# Side-chain replacements in a nanobody designed against ribosomal protein uL18

Target, large ribosomal subunit protein uL18: MNTKRVLRTKRKLRIRAKISGTGERPRLSVYRSNNAIEVQAIDDTKQVTVAFAHVFTKNTAGARQAGADVAKKLIELGITRVIFDRGGYRYHGVIKALADAAREGGLKF

Starting nanobody, numbered sequentially along the chain: QVQLQESGGGLVQPGSSLRLSCAASGFTFDEYYEAWVRQAPGKGPEWVSSIYVPYGHIWYATSVKGRFSISRDNPSKTLYLQMNSLRPEDSAVYYCARFELRPGHPAKVYRGQGTQVTVSS

Backbone model:
């Protein structure tokens, strides 16, 4: 295996990790399951979830609740800036409702 | 597997206090959230309070803040909810829940069978 290719791969991974959360600006990552919506505020540098919301419904009202809950938790920790990671989800419906509620709760992204 | 068992519910009058307990058994991770969630008949589940175990950060729903107090005994891994100034609208089945965190992956969720709290005059 060529050393230049290993270094190029590491550099590409570092560049592609521009969506990377810190303790001061965590990454909001959204997950949907059959009966729940979950959002994690992740510090990728320490691999911890600094704030978390899990709502046991999956409709848009549940998404708004999850967004509001995670925002409340982050604001109480003194964190207002986040990176919103929509991942593989399209930005409408549930994901948009969650993001809108998070912004209304005081988060900036 | 983690198993959770709630206790301490009952029938009380408005203004009373109750203390709920949640005993955990089985394998546990070092990083998780524990929460109390309640569900009244015909309503969806409602988050009440959470504690983040590694650092002990605590959050309350607005409807219970100032009246309820979440705590944890770390050696016994028992979660508590002290409920003061109970109101009829606090009547529900109360569940403890544990969310084992895996950043970048959905949390592994455990929830007990619940304990009934009824506040009635």
């Amino acid at each position: 295996m060529n050393t230049k290719r290993v270094l190029r791969t590491k550099r590409k991974l570092r560049i592609r990790a521009k969506i990377s959360g810190t303790g001061e600006r965590p990454r909001l990552s959204v997950y949907r399951s059959n009966n729940a919506i979950e959002v994690q505020a992740i510090d990728d540098t320490k691999q911890v979830t600094v704030a978390f919301a899990h709502v046991f419904t999956k409709n848009t009202a549940g998404a708004r609740q999850a967004g509001a809950d995670v925002a409340k938790k982050l604001i109480e920790l003194g964190i207002t800036r986040v990176i919103f990671d929509r991942g593989g989800y399209r930005y409408h419906g549930v994901i948009k409702a969650l993001a809108d509620a998070a912004r209304e709760g005081g988060l900036k992204f | 597997q983690v198993q959770l068992q709630e206790s301490g519910g009952g029938l009380v009058q408005p203004g009373s206090s109750l203390r709920l307990s949640c005993a955990a058994s089985g394998f546990t991770f070092d990083e998780y959230y524990e929460a109390w969630v309640r569900q009244a008949p015909g309503k969806g589940p409602e988050w009440v309070s959470s504690i983040y175990v590694p650092y002990g950060h605590i959050w309350y729903a607005t409807s219970v803040k100032g009246r309820f107090s979440i705590s944890r005994d770390n050696p016994s891994k028992t979660l508590y909810l002290q409920m003061n100034s109970l109101r009829p609208e606090d009547s529900a089945v109360y569940y403890c829940a544990r969310f084992e965190l895996r950043p970048g992956h959905p949390a592994k969720v455990y929830r007990g069978q619940g304990t009934q709290v009824t506040v009635s005059s």

All structures and effects on binding were computed rather than measured, reflecting how a structure prediction model judged the interface.

## CDR1 and CDR3 at the target's strands

The first variant combined Y33F, P103A and G104I in the binder and was a poorer predicted binder than its parent, the starting design. F33 still lay against target A51 and F52, but lacked the hydroxyl that had hydrogen-bonded to the V50 backbone. A103 touched target I42 instead of Q47 and V48, and the backbone hydrogen bonds from binder residues 104 and 105 to target Y31 and Q40 disappeared. Any of these losses could have contributed.

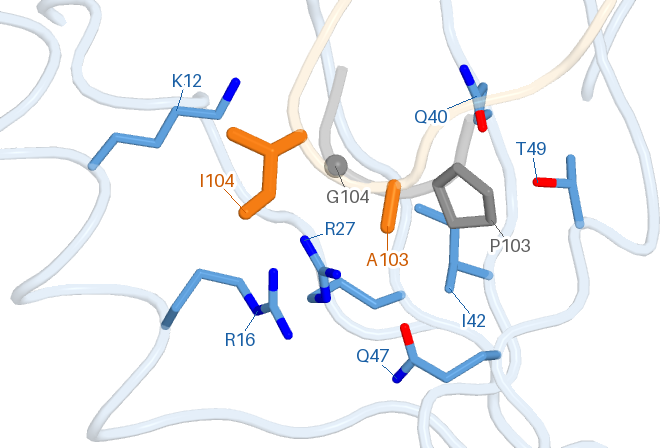
P103A and G104I near target Q40, I42 and Q47, with old side chains in gray, new ones in orange and target residues in blue. Dashes in these pictures mark polar contacts in a single prediction; the discussion ignores those that don't recur across predictions.

With L101F, G104L and H105W, the modelled interaction became weaker. The larger F101 reached target Q40 and T49 as well as F52, but L104 and W105 only grazed the target and gave up the backbone hydrogen bonds to its Y31 and Q40. Binder P103 also left target Q47 and V48, suggesting that the added bulk displaced CDR3.

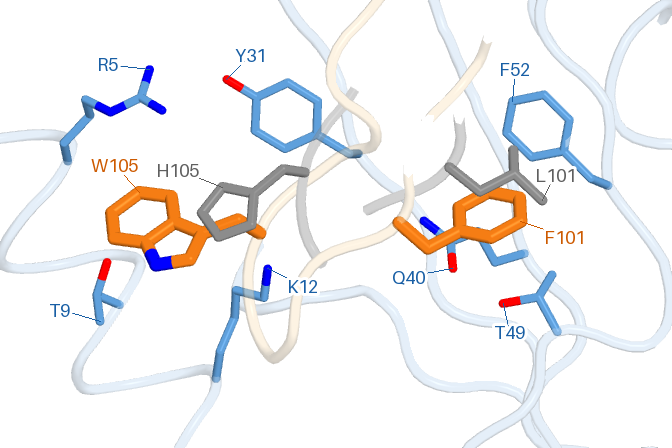
L101F and H105W with target K12, Y31, Q40, T49 and F52.

The single replacement F99D was predicted to be very harmful. In the parent, the F99 ring rested against target F52, H54 and F56. The variant could not be placed reliably, so its contacts were unknown, but a short, charged side chain is costly to bury and probably suited this aromatic patch poorly.

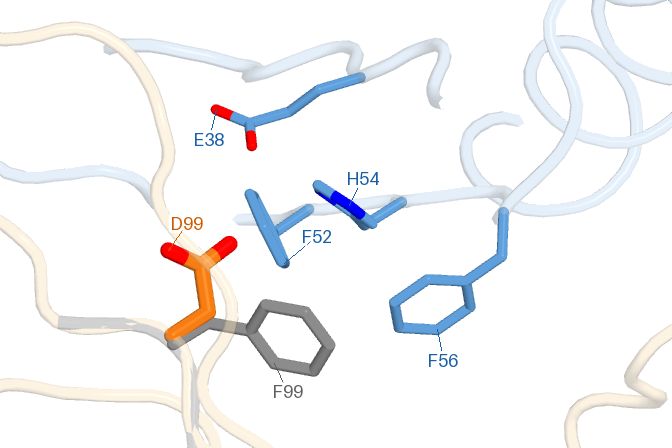
F99D, superimposed on the parent's pose, beside target F52, H54 and F56.

Pairing F99N with P106Q made the nanobody much less likely to bind, by the model. Again no dependable pose emerged. Asparagine is neutral, so loss of the ring was a plausible cause common to both variants, although replacing P106, which had lain against target Y31, may also have mattered.

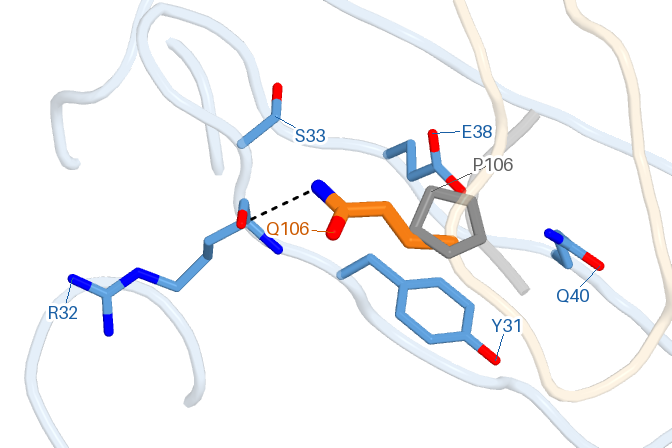
P106Q near target Y31, E38 and Q40.

E31M was predicted to be helpful and was carried forward as the new parent. Glutamate had only skimmed target V48 and T49, whereas methionine settled against V48, and binder Y52 gained contact with target T49. A flexible, nonpolar side chain probably matched the valine better than a carboxylate did.

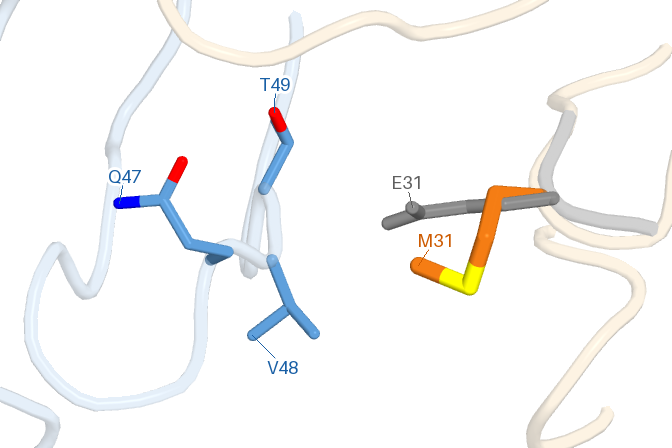
E31M beside target Q47, V48 and T49.

## CDR2 at the target's helix, and the CDR3 loop

When W59M and G104L were introduced, the modelled interface deteriorated sharply. W59 had covered target K73, E76 and L77 and hydrogen-bonded to the K73 backbone; methionine, which has no side-chain donor, touched only D69 and K73. L104 lost the backbone bond to target Y31, and binder K65 came close to the like-charged target K72. These scattered changes suggested a shifted pose, attributable to neither replacement alone.

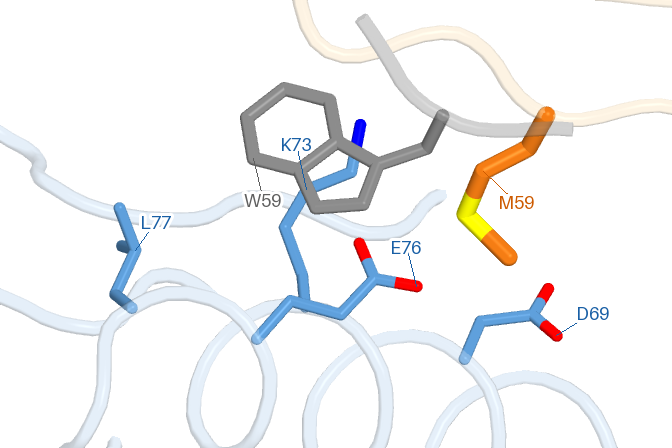
W59M with target D69, K73, E76 and L77.

H57Y together with F99Y was predicted to be harmless but offered no advantage, so the parent was retained. Y57 touched target L77 as histidine had, and Y99 kept the contacts with target F52, H54 and F56. Binder S50 gained a hydrogen bond to target K73, while binder P103 lost contact with target I42. Both sites apparently tolerated an exchange of rings.

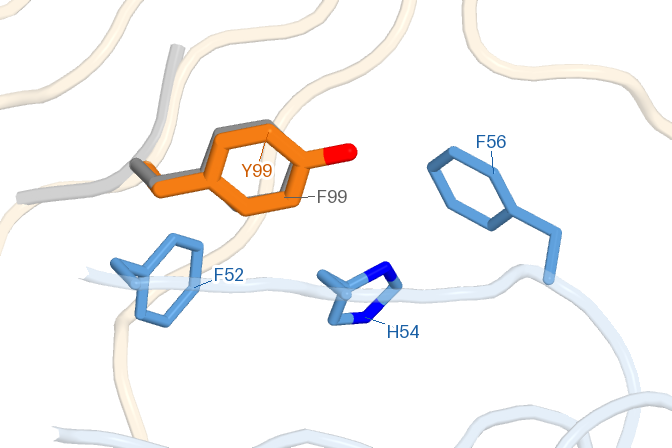
F99Y against target F52, H54 and F56.

The variant bearing P103Q, G104D and P106K was a poorer predicted binder. The three positions kept their earlier contacts, and Q103 added a hydrogen bond to target T49 and D104 a salt bridge to target R27. However, D104 also sat near the acidic target residues D44 and D85, and binder V109 left target F56. Repulsion, or a looser loop without its prolines, may have outweighed the new bonds.

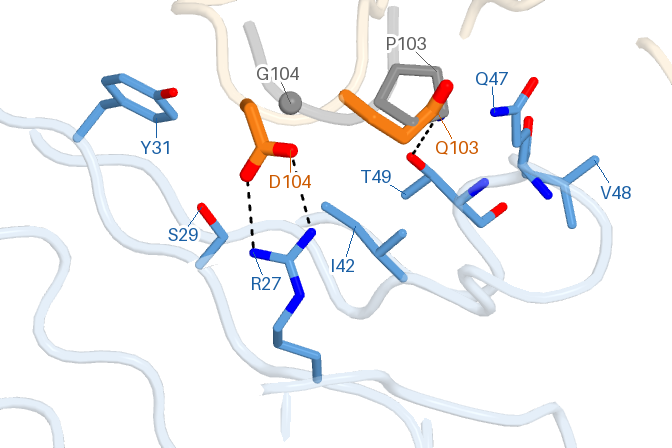
P103Q and G104D near target R27, Y31, I42 and T49.

## The surface around target F52 and K73

Y33E and Y55F together made the modelled interaction much stronger, and this variant became the parent. Y33 had hydrogen-bonded to the backbone of target V50 and F52. Glutamate gave up those bonds and the contact with target A51, but stayed against F52 and formed a salt bridge with target K73. F55 only brushed target V48 and T49, where tyrosine had made no lasting contact. The charge pair was the likelier explanation, though neither replacement was tested alone.

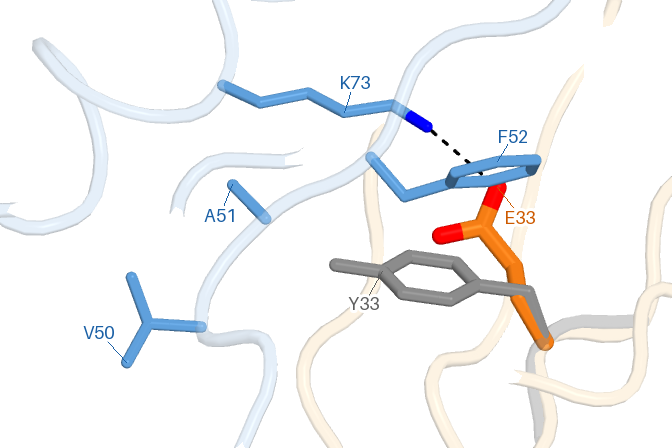
Y33E with target V50, A51, F52 and K73.

Combining E33R, Y52N and F99L gave a far poorer predicted binder, for which the model found no trustworthy placement. Arginine put a positive charge where E33 had paired with target K73. The other replacements removed the binder's Y52 ring from target T49 and V50 and its F99 ring from the aromatic patch. Repulsion and lost packing were both plausible causes.

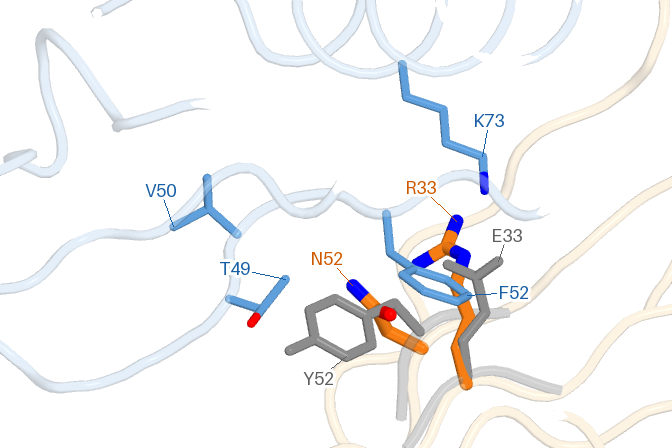
E33R and Y52N, superimposed on the parent's pose, near target T49, V50, F52 and K73.

On its own, F99Y left the modelled interaction essentially unchanged and was not adopted. Tyrosine met target F52, H54 and F56 just as phenylalanine did, suggesting that the ring mattered and the hydroxyl was merely accommodated. New contacts of binder W47 with target D69, and of binder A97 with target F56, brought no evident benefit.

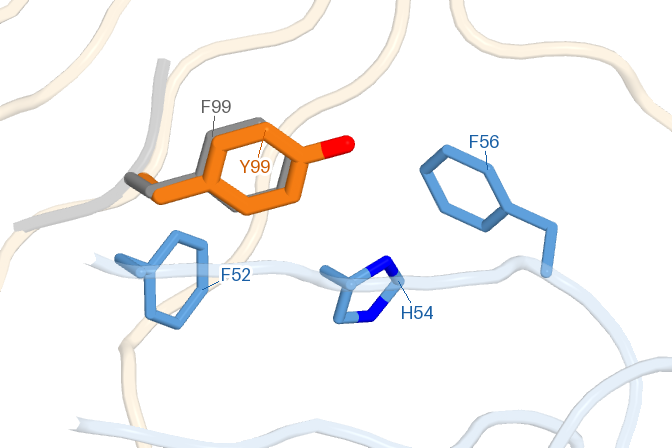
F99Y beside target F52, H54 and F56.

S50D with P103L was predicted to be strongly harmful. Serine had scarcely reached target K73, and aspartate formed a salt bridge with it. Yet binder W47 moved from target K72 and K73 to H54 and F56, and binder W59 lost its hydrogen bond to the K73 backbone. L103 kept target I42 and Q47 but lost V48. The extra charge pair apparently could not offset the disturbed contacts along the helix.

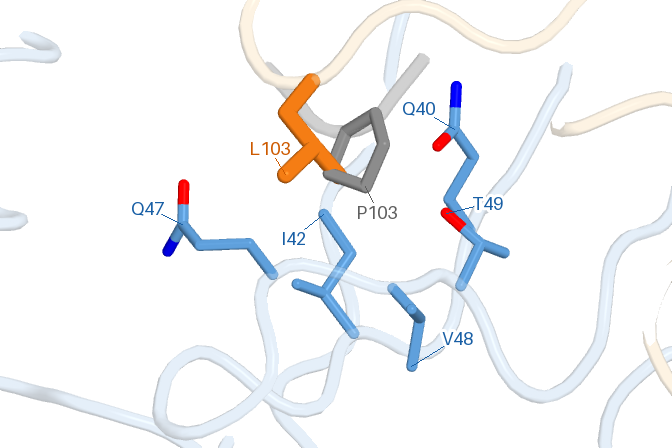
P103L near target I42, Q47 and V48.

The modelled interface deteriorated greatly with M31A, E33Y and K108R. Alanine no longer reached target V48, and binder Y52 lost its packing against target T49 and V50. Y33 recovered its bonds to the target backbone at the expense of the salt bridge to K73, while position 108 made no steady contact before or after. The result was consistent with M31, E33 or both having supported the earlier gains.

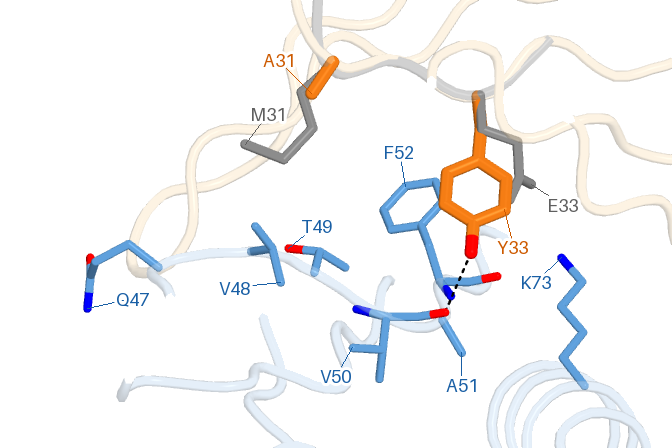
E33Y and M31A with target V48, V50, F52 and K73.

A variant carrying S50T and F99L was much less likely to bind, by the model. Threonine, like serine, only grazed target K73. Leucine retained target F52 and H54 but missed F56, and binder G104 and H105 lost their backbone bonds to target Y31. Hydrophobicity alone may therefore have been insufficient at position 99, although a cost from S50T could not be excluded.

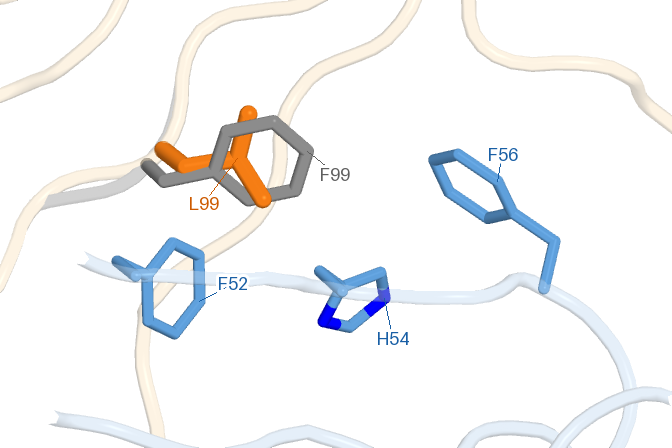
F99L with target F52, H54 and F56.

S50R alone made the modelled interaction much weaker. Arginine hydrogen-bonded to the backbone of target H54 but brought its positive charge close to target K73. As in the variant containing S50D, binder W47 left target K72 and K73, and binder W59 lost its backbone partner. Similar disruption with opposite charges suggested that this position needed a small, neutral side chain.

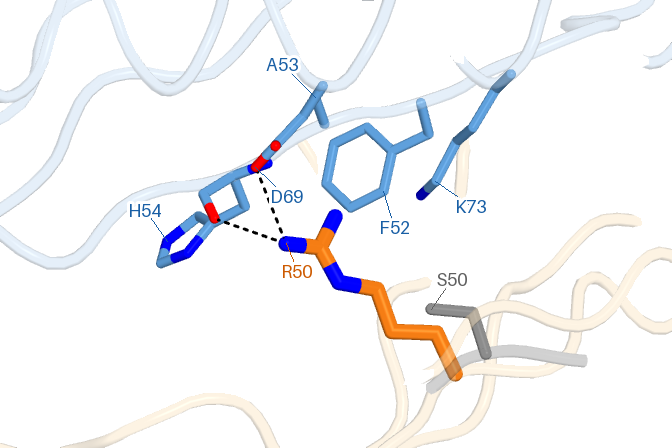
S50R near target H54, D69 and K73.

## The target's strands and the adjoining helix

With F29A, Y52L and F99Y, the modelled interface improved, and all three replacements passed into the parent. L52 kept the contact with target V50 but gave up tyrosine's packing and hydrogen bond at target T49. Binder M31 now reached that threonine, and binder S50 hydrogen-bonded to target K73. Y99 preserved the aromatic contacts, and neither residue at position 29 engaged the target. Since F99Y had been neutral alone, the other replacements may have contributed, but the contacts did not clearly explain the gain.

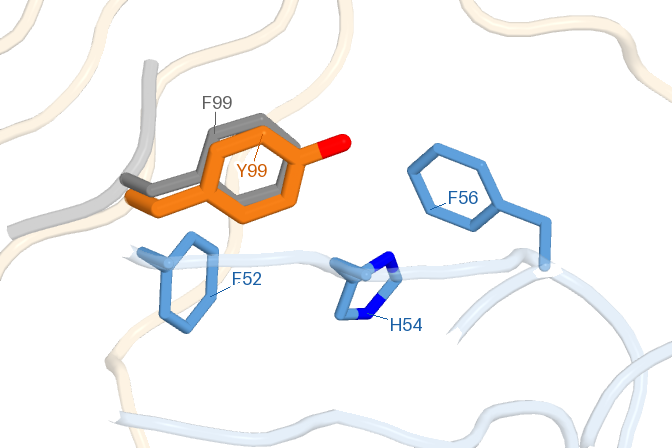
F99Y among target F52, H54 and F56.

F55S combined with A107K was predicted to be harmful. K107 kept the backbone bond to target E38 and added a salt bridge to it, along with a hydrogen bond to target H54. However, S55 lost phenylalanine's contact with target V48, binder Y99 left target F56, and binder W47 and T62 disengaged from target K72. These losses presumably outweighed the polar gains.

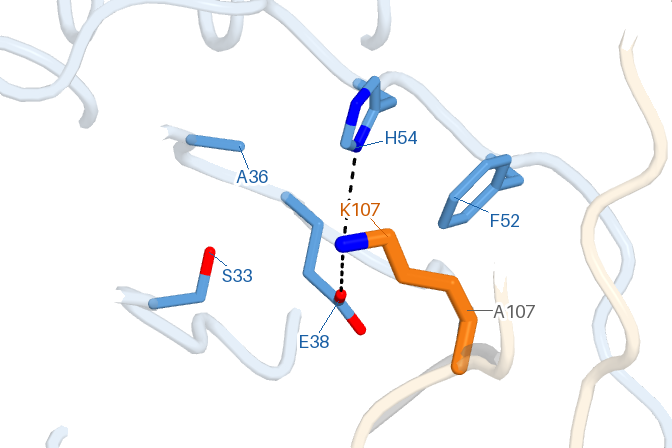
A107K with target E38, F52 and H54.

F55L gave a predicted binder about as good as the parent and was not kept. Leucine maintained the contact with target V48 and also reached V50. A nonpolar side chain seemed sufficient beside these valines, with or without a ring.

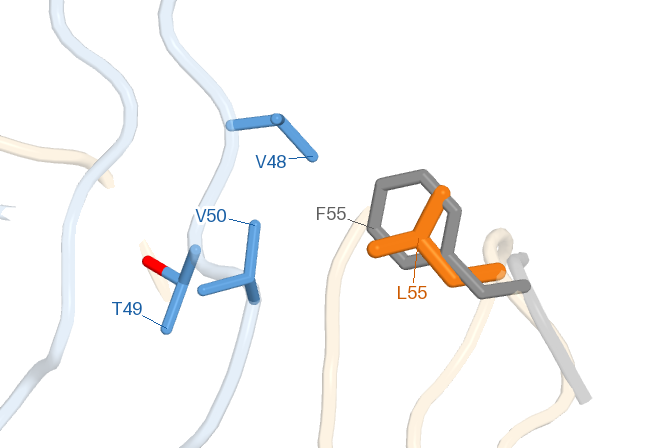
F55L beside target V48, T49 and V50.

Together, W59M and H105V were predicted to be harmless, and the parent was retained. M59 covered target K73, E76 and L77 without tryptophan's hydrogen bond. V105 kept the backbone bond to target Q40, although those from binder positions 104 and 105 to target Y31 were lost. These bonds thus appeared dispensable here, and the earlier deterioration with W59M may have reflected G104L or the different parent.

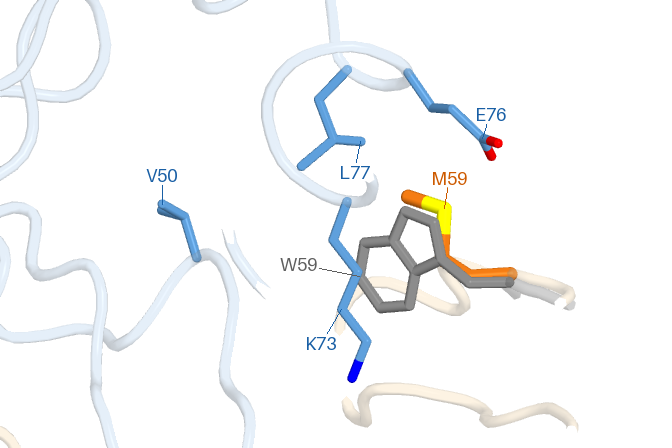
W59M against target K73, E76 and L77.

## The interface as a whole

The best design overall carried F29A, E31M, Y33E, Y52L, Y55F and F99Y. It was a far better predicted binder than the starting nanobody, and its interface was modelled with confidence.

Final nanobody: QVQLQESGGGLVQPGSSLRLSCAASGFTADMYEEAWVRQAPGKGPEWVSSILVPFGHIWYATSVKGRFSISRDNPSKTLYLQMNSLRPEDSAVYYCARYELRPGHPAKVYRGQGTQVTVSS

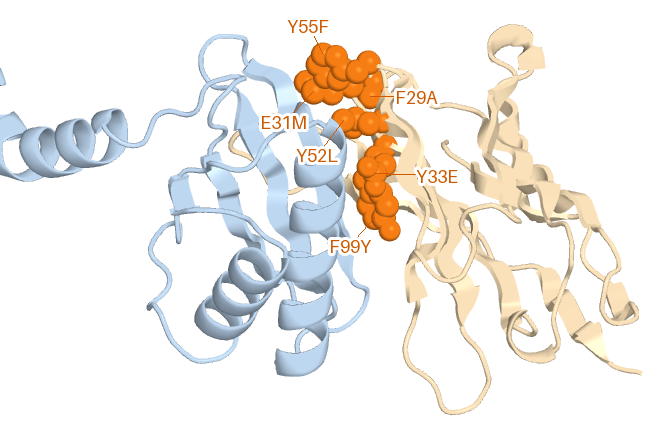
The final complex, with the target in pale blue, the binder in pale orange and side chains that differ from the start as orange spheres.

The predictions favored a binder with phenylalanine or tyrosine at position 99, facing target F52, H54 and F56, and nonpolar side chains at positions 31, 52 and 55, covering target V48 to V50. At the target's helix, they favored pairing K73 with a glutamate at binder position 33, supported by a small serine at 50, tryptophan at 47 and tryptophan or methionine at 59. In CDR3, the preferred loop retained P103, G104 and P106 and offered its backbone to target Y31, E38 and Q40.

The predictions argued against non-aromatic residues at binder position 99 and charged ones at 50. Every variant that replaced P103, G104 or P106 also fared worse, though none changed one of them alone. Additional salt bridges and hydrogen bonds were not favored when they came with the loss of established packing elsewhere in the interface.